# Fitting a nanobody to the strands and loops of a BON domain protein

A surface made of strands and loops poses a mixed chemical problem. Exposed backbone needs hydrogen-bond partners, charged side chains need compensation when they leave water, and nonpolar patches need a close fit. The target here was a BON domain-containing protein from Motilibacter, possibly a single domain of it, and the binder was a 120-residue nanobody.

Target sequence: MSNWLTTARGNLVNLEQCVSIYVEQVPSDGAWGLRAEVVAGPANTVLGLGRFADEASARLALDAVRKRVAGLTSAHLDLRDEPSNW

Starting nanobody: QVQLQESGGGLVQAGGSLRLSCAASGSIFNADYMGWYRQAPGKQRELLASISNDGKTFYADSVKDRFTISRDNAKNTVYLQINSLKPEDTAVYYCNSLLVISEDIKLTYWGQGTQVTVSS

Structure prediction before any mutation:
């Protein structure tokens, strides 16, 4: 009973173990990141699920995650795919 | 023990300025990025500015002409100068430290925040 996602780099992330999933500009260059926060010791670990050139694309990815978690879609979400397949 | 502590917030009239300070422990200060975020009630937290450990800066488009981030390595302190303040800048301002473990994994620390209130 787990919701898993394939990240843009090909790693698997269990979405049920994330505290939050959000869109935010990455401080290094301002690209738009889809990120997940998990608790790890005295600091929160932040996982990068995908990087996008614009906010709209990152928010489409977040919406795809929302639909998958809500059970509105059943196909595995793979962020290496084109957004049209989400 | 407090690892990041913001100060310098307060009430200011529109058009005014404040300088926010973020004092950090040495290991936290020497993370890859130090940054300032803000969050107004009912809104998402937004990145305002960041500075790398070697001094490279980034600014969000919404603030880049009004806000300046800087660091003082002798005091382990990061500053945010916020000028030409508007009522919509009213928010809690947070200092953040980001340590990059790998391209996919980061560690983050947050301060408790300092309130900035801009009156018209």
């Amino acid at each position: 009973m787990s919701n898993w996602l394939t990240t843009a780099r090909g790693n698997l992330v269990n979405l049920e173990q994330c505290v939050s999933i959000y869109v935010e500009q990455v401080p290094s260059d301002g690209a738009w990141g889809l990120r997940a926060e998990v608790v790890a010791g005295p600091a929160n670990t932040v996982l990068g699920l995908g990087r996008f050139a614009d906010e709209a694309s990152a928010r489409l990815a977040l919406d795809a995650v929302r639909k998958r978690v809500a059970g509105l879609t059943s196909a595995h979400l793979d962020l290496r795919d084109e957004p049209s397949n989400w | 023990q407090v690892q990041l502590q913001e100060s310098g917030g307060g009430l200011v009239q529109a058009g005014g300025s404040l300088r926010l300070s973020c004092a950090a422990s040495g290991s936290i200060f020497n993370a890859d990025y130090m940054g300032w975020y803000r969050q107004a009630p009912g809104k998402q937290r937004e990145l305002l500015a960041s500075i790398s450990n070697d001094g490279k800066t980034f600014y969000a488009d919404s603030v880049k002409d009004r806000f300046t981030i800087s660091r003082d390595n002798a005091k382990n302190t990061v500053y945010l100068q916020i000028n030409s303040l508007k009522p919509e800048d009213t928010a809690v301002y947070y200092c953040n430290s980001l340590l990059v473990i790998s391209e996919d994994i980061k560690l983050t620390y947050w301060g408790q925040g300092t309130q900035v209130t801009v009156s018209s």

All structures and outcomes below were computed, and no affinity was measured. Numbering runs sequentially along each chain rather than by an antibody scheme.

In the starting model, the binder's Y33 (CDR1), S50 and F58 (CDR2), and L98 (CDR3) gathered around target P27 to G30, while framework R45 formed a salt bridge with target E24. CDR3 ran along target N44 to G48, backbone to backbone, with E103 and D104 facing target R9. Each round mutated the best design so far, called the working design.

## Round 1: Y to H at position 33, E to N at position 103

With both mutations in place, the target was predicted to be engaged far worse than by the starting design. Y33 had rested on target P27 and S28, and E103 had paired with target R9. The smaller ring and lost charge may have weakened both regions, but no reliable complex emerged to inspect.

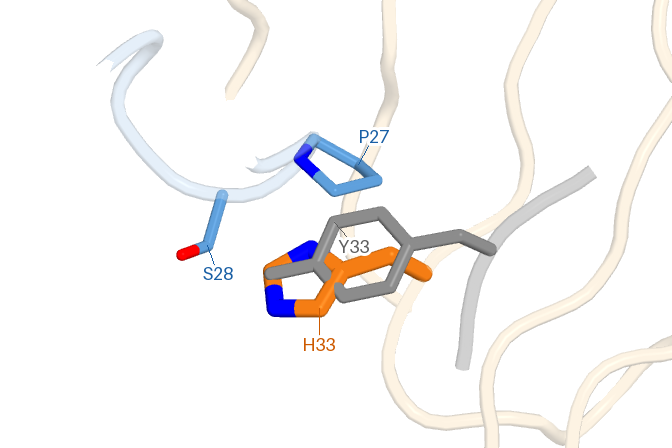
Y to H at position 33 beside target P27 and S28, with the old side chain gray, the new one orange and target residues blue. Throughout, dashed lines are the polar contacts of just the one model drawn; only those that persist from model to model count as bonds in the text.

## Round 2: L to V at position 98, D to Y at position 104

When these mutations were introduced, predicted binding declined sharply. L98 had touched target P27, while D104 had bonded to target R9, N11 and G48. Valine has less reach, and tyrosine cannot form a salt bridge, though the variant's uncertain placement left either explanation untested.

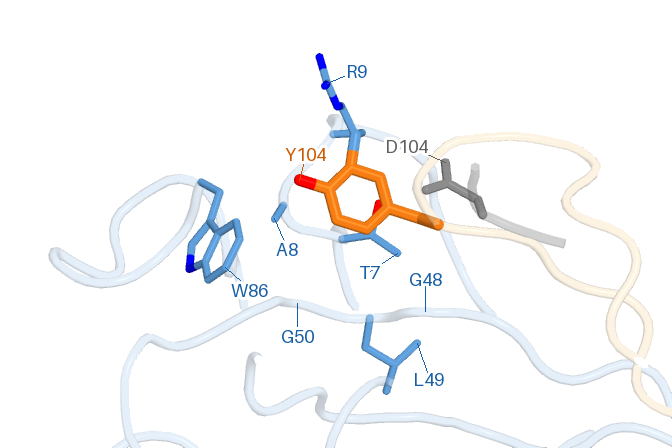
D to Y at position 104, with target residues including R9 and G48.

## Round 3: Y to R at position 33, S to L at position 50

The modelled complex was likely far looser than with the working design, and had no dependable arrangement. S50 had hydrogen-bonded to the backbone of target P27. Leucine cannot supply that bond, and arginine replaced the neighboring aromatic ring with a flexible, charged chain.

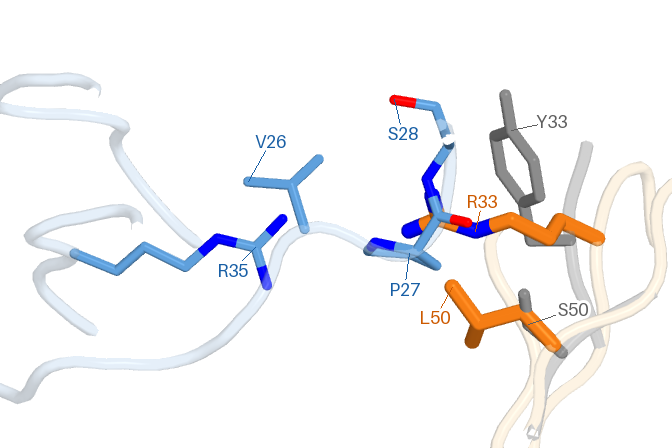
Y to R at position 33 and S to L at position 50, overlaid on the earlier pose near target P27 and S28.

## Round 4: E to D at position 103, L to R at position 107

Adopting this pair was expected to hold the target more tightly, and it became the working design. D103 stayed against target R9, with a backbone hydrogen bond replacing the salt bridge. L107 had touched target T45, whereas R107 lay against target P42 and N44, and binder Y109 left target A43. Arginine's length and polar tip may suit this loop, but the mutations shared the credit.

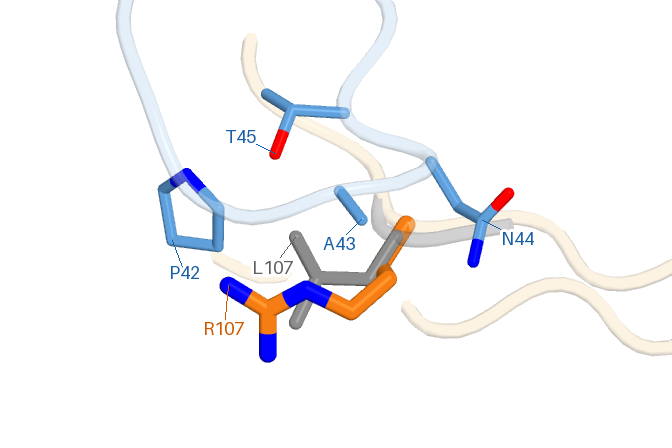
L to R at position 107 beside target P42 to T45.

## Round 5: D to Y at position 104, R to P at position 107

With these substitutions, predicted engagement was far worse, and the binder could not be placed with confidence. D104 had been hydrogen-bonding to target T7 and N11, and R107 had lain on the target's P42 loop. Tyrosine may have crowded the polar site, while proline could have distorted the paired CDR3 backbone.

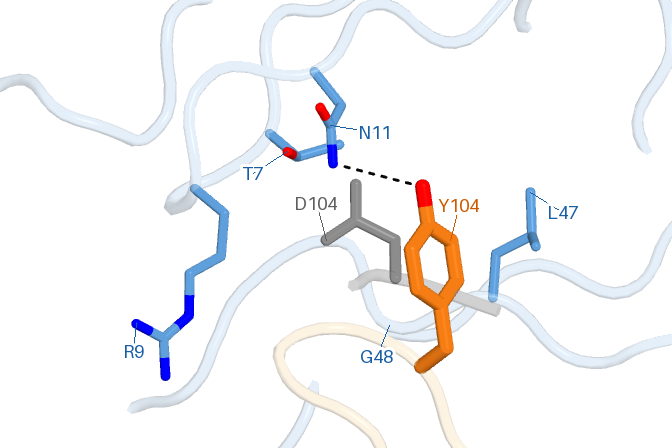
D to Y at position 104 near target T7, R9 and N11.

## Round 6: D to N at position 103

When asparagine was introduced, predicted binding held about steady, and D103 was kept. N103 still touched target R9, though without the backbone hydrogen bond. Negative charge here appeared dispensable in this design.

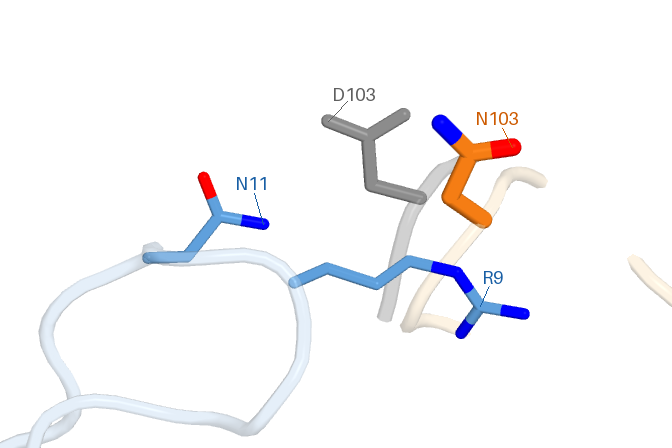
D to N at position 103 beside target R9 and N11.

## Round 7: D to M at position 104, R to S at position 107

The computed complex was likely far looser. M104 gave up aspartate's polar contacts and touched target L47, while S107 made no lasting contact. Binder K106 and T108 lost their backbone bonds to target V46 and N44, and binder I105 took over V46. This suggested that the strand pairing had slipped.

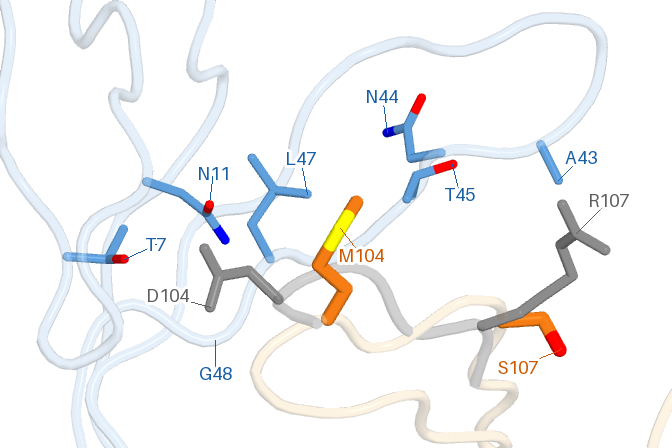
D to M at position 104 and R to S at position 107, with target N11, N44 and L47 among the residues drawn.

## Round 8: Y to T at position 33, R to K at position 107

These mutations were expected to hold the target far more weakly, and gave no trustworthy pose. Threonine offers less surface than tyrosine to target P27 and S28. Lysine keeps arginine's charge but lacks its broad, flat tip, which may have mattered beside target P42 and N44.

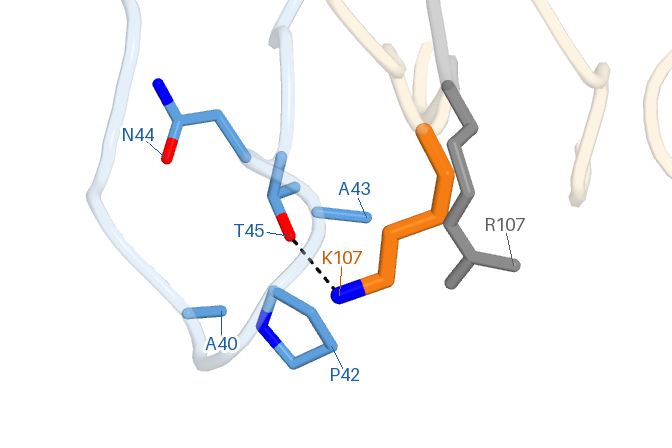
R to K at position 107 near target P42 and N44.

## Round 9: Y to Q at position 33, F to L at position 58

With both aromatic rings replaced, predicted engagement was far worse. The binder shifted: Q33 left target S28 and hydrogen-bonded to target E24, while L58 moved from target D29 and G30 to Q25 through P27. Binder R45 lost its salt bridge with E24. The rings may have helped fix the binder's orientation.

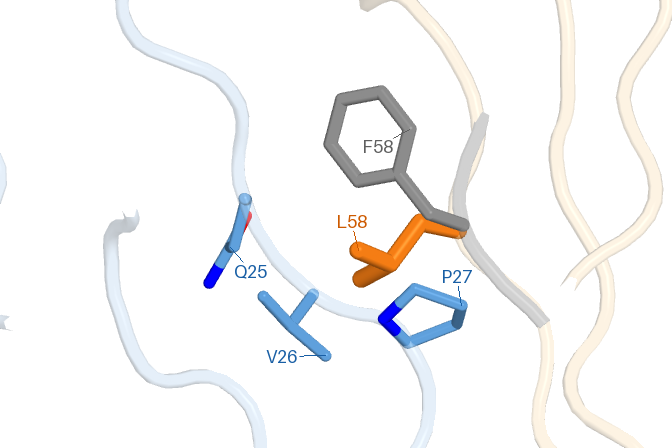
F to L at position 58 near target Q25 to P27, with the old binder overlaid on the new pose.

## Round 10: Y to W at position 109

When tryptophan was introduced into CDR3, predicted binding improved, and the mutation was carried forward. Y109 had rested on target N44, yet W109 only grazed it, and binder D103 lost its packing on target R9. The contacts did not explain the gain.

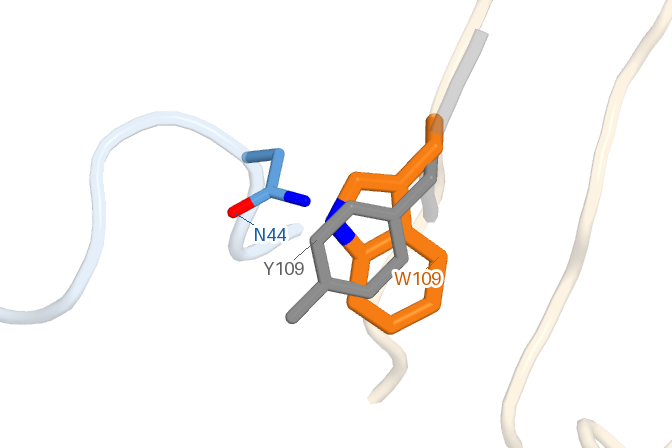
Y to W at position 109 beside target N44.

## Round 11: F to L at position 58, T to R at position 108

The modelled complex was likely far looser. R108 kept the backbone bond to target N44, and added salt bridges with target E24 and E37 and a hydrogen bond to target Y22. However, the binder shifted, L58 traded target D29 and G30 for P27, and binder Y33 left target S28. The new charge pairs apparently could not offset the rearrangement.

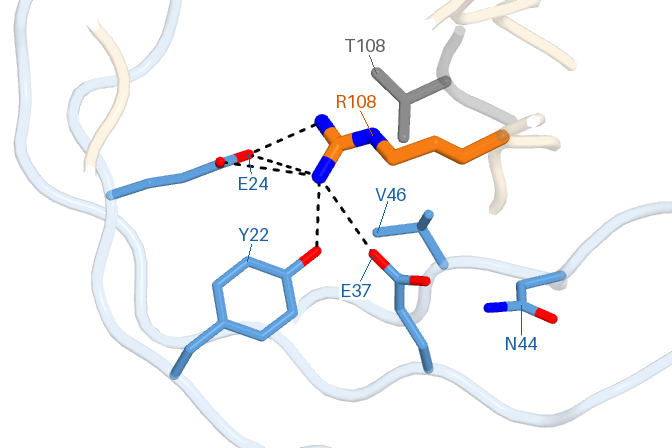
T to R at position 108 near target Y22, E24 and E37.

## Round 12: F to Y at position 58, K to Y at position 106

Adopting both tyrosines was expected to hold the target more tightly, and they joined the working design. Y58 preserved the packing on target D29 and G30, and Y106 the backbone bond to target V46. Binder Q44 gained contact with target E55, D103 packed on target R9 again, and D104 left target T7. Tyrosine favors strands, which might have helped at 106, but neither mutation was tested alone.

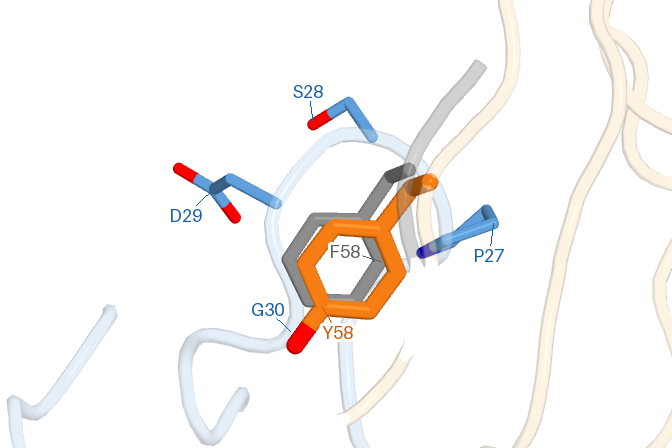
F to Y at position 58 beside target P27 to G30.

## Round 13: Y to I at position 33, R to I at position 107

With both isoleucines in place, predicted engagement was worse. I33 still touched target P27 and S28. R107 had packed on target P42 and hydrogen-bonded to the backbone of target A43, whereas I107 touched only target N44. Losing that long, polar reach may have contributed.

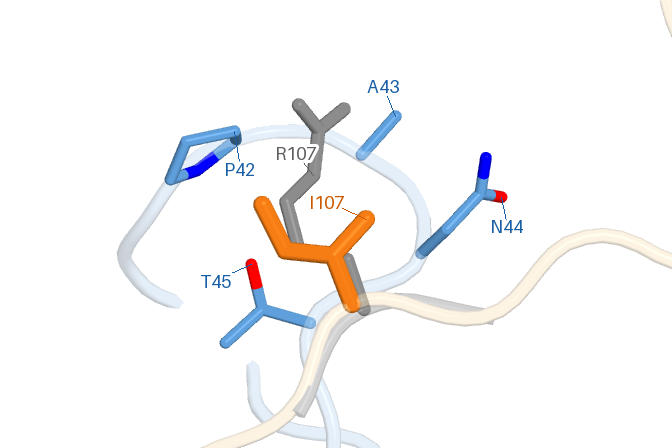
R to I at position 107 beside target P42 to T45.

## Round 14: D to Y at position 103, T to E at position 108

When this pair was introduced, predicted binding declined. Y103 touched target R9 but lost the salt bridge that D103 made by this stage. E108 kept the backbone pairing with target N44 and bonded to target Y22 and R35. Those bonds may not have repaid the cost of drawing glutamate out of water.

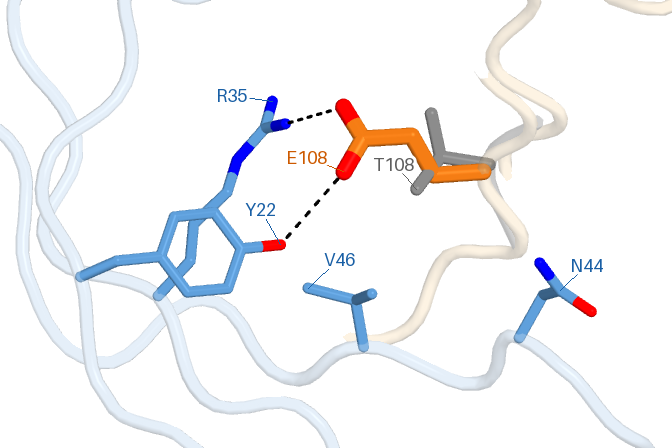
T to E at position 108 near target Y22, R35 and N44.

## Round 15: Y to W at position 58, L to F at position 98

The computed complex was likely no different in strength, and the working design stood. W58 kept the packing on target D29 and G30 and added a hydrogen bond to the D29 backbone. F98 reached target R35 as well as P27. Binder I105 and R107 lost packing on target L47 and P42, perhaps cancelling the gains.

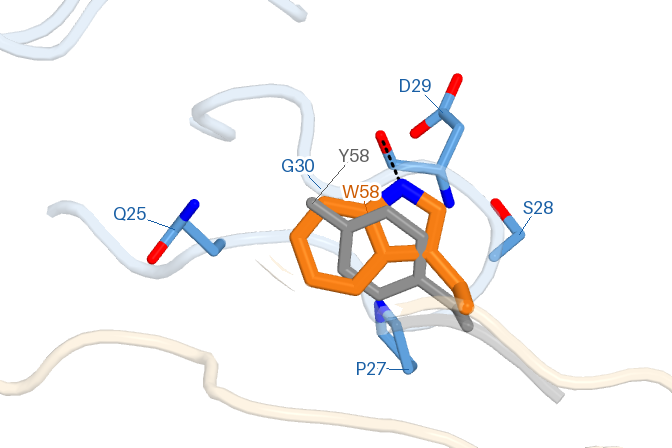
Y to W at position 58 beside target S28, D29 and G30.

## Round 16: Y to W at position 106

Adopting tryptophan here was expected to hold the target more weakly. W106 kept the backbone bond to target V46 and added packing on target R35, V46 and G48. The larger ring may have fitted awkwardly, though the contacts showed no clear cause.

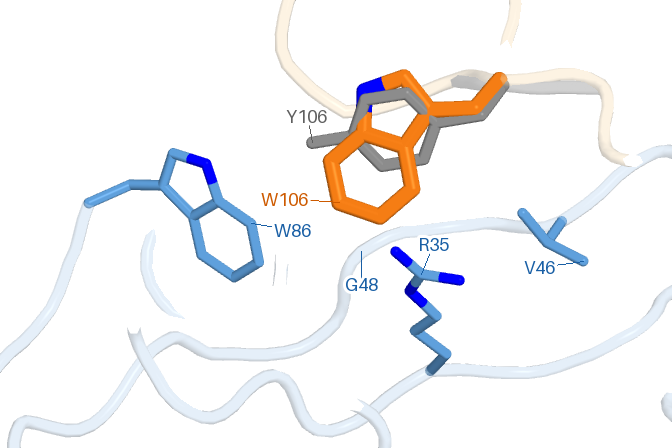
Y to W at position 106 near target R35, V46 and G48.

## Round 17: I to N at position 105, R to T at position 107

With these mutations in place, predicted engagement was worse. N105 still touched target L47, but set a polar amide against that nonpolar side chain. T107 reached only target N44, giving up P42 and the bond to A43. Either could account for the decline.

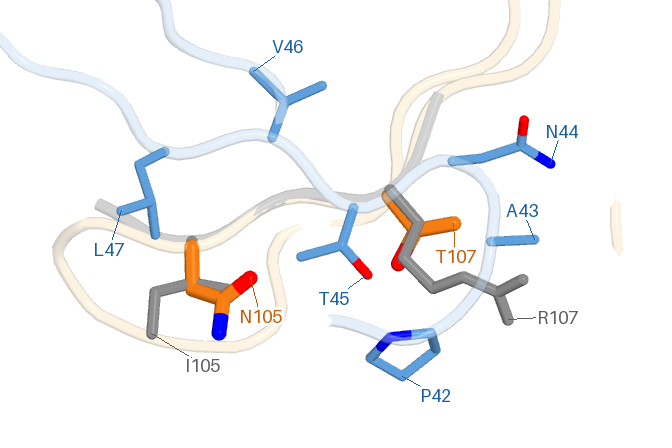
I to N at position 105 and R to T at position 107 along target P42 to L47.

## What the predictions favor

The best design came from round 12 and carried Y58, D103, Y106, R107 and W109. Its interface was modelled confidently, and its predicted binding was far better than at the start.

Final nanobody: QVQLQESGGGLVQAGGSLRLSCAASGSIFNADYMGWYRQAPGKQRELLASISNDGKTYYADSVKDRFTISRDNAKNTVYLQINSLKPEDTAVYYCNSLLVISDDIYRTWWGQGTQVTVSS

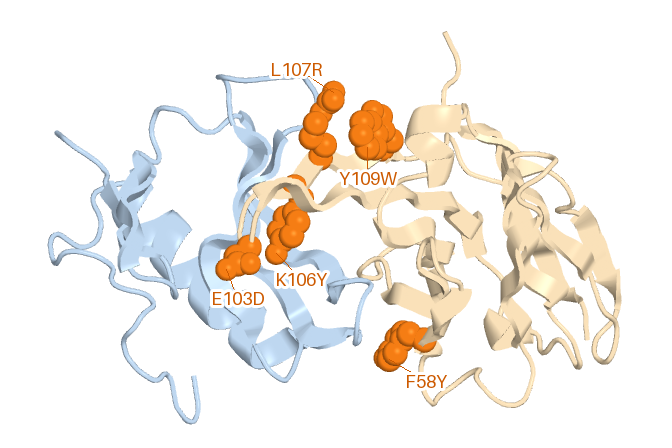
The final complex, with the target pale blue, the binder pale orange and side chains that differ from the start as orange spheres.

The predictions favored a CDR3 backbone paired with target N44, V46 and G48. Along it, they favored aspartate at 104 by target R9, nonpolar I105 on target L47, tyrosine over tryptophan at 106, and arginine at 107 reaching target P42 and A43. Position 103 accepted aspartate or asparagine, and tryptophan helped at 109 for unclear reasons.

Around target P27 to G30, they favored Y33, a small hydrogen-bonding S50 and an aromatic ring at 58. Framework Y37, Q44, R45 and L47 supported the interface along target V23 to Q25, although none was varied.

Changes to avoid included replacing Y33, D104 or R107, and placing leucine at 58 or a charge at 108. All were tested only in pairs, so individual blame remained uncertain. Extra contacts alone did not ensure tighter predicted binding.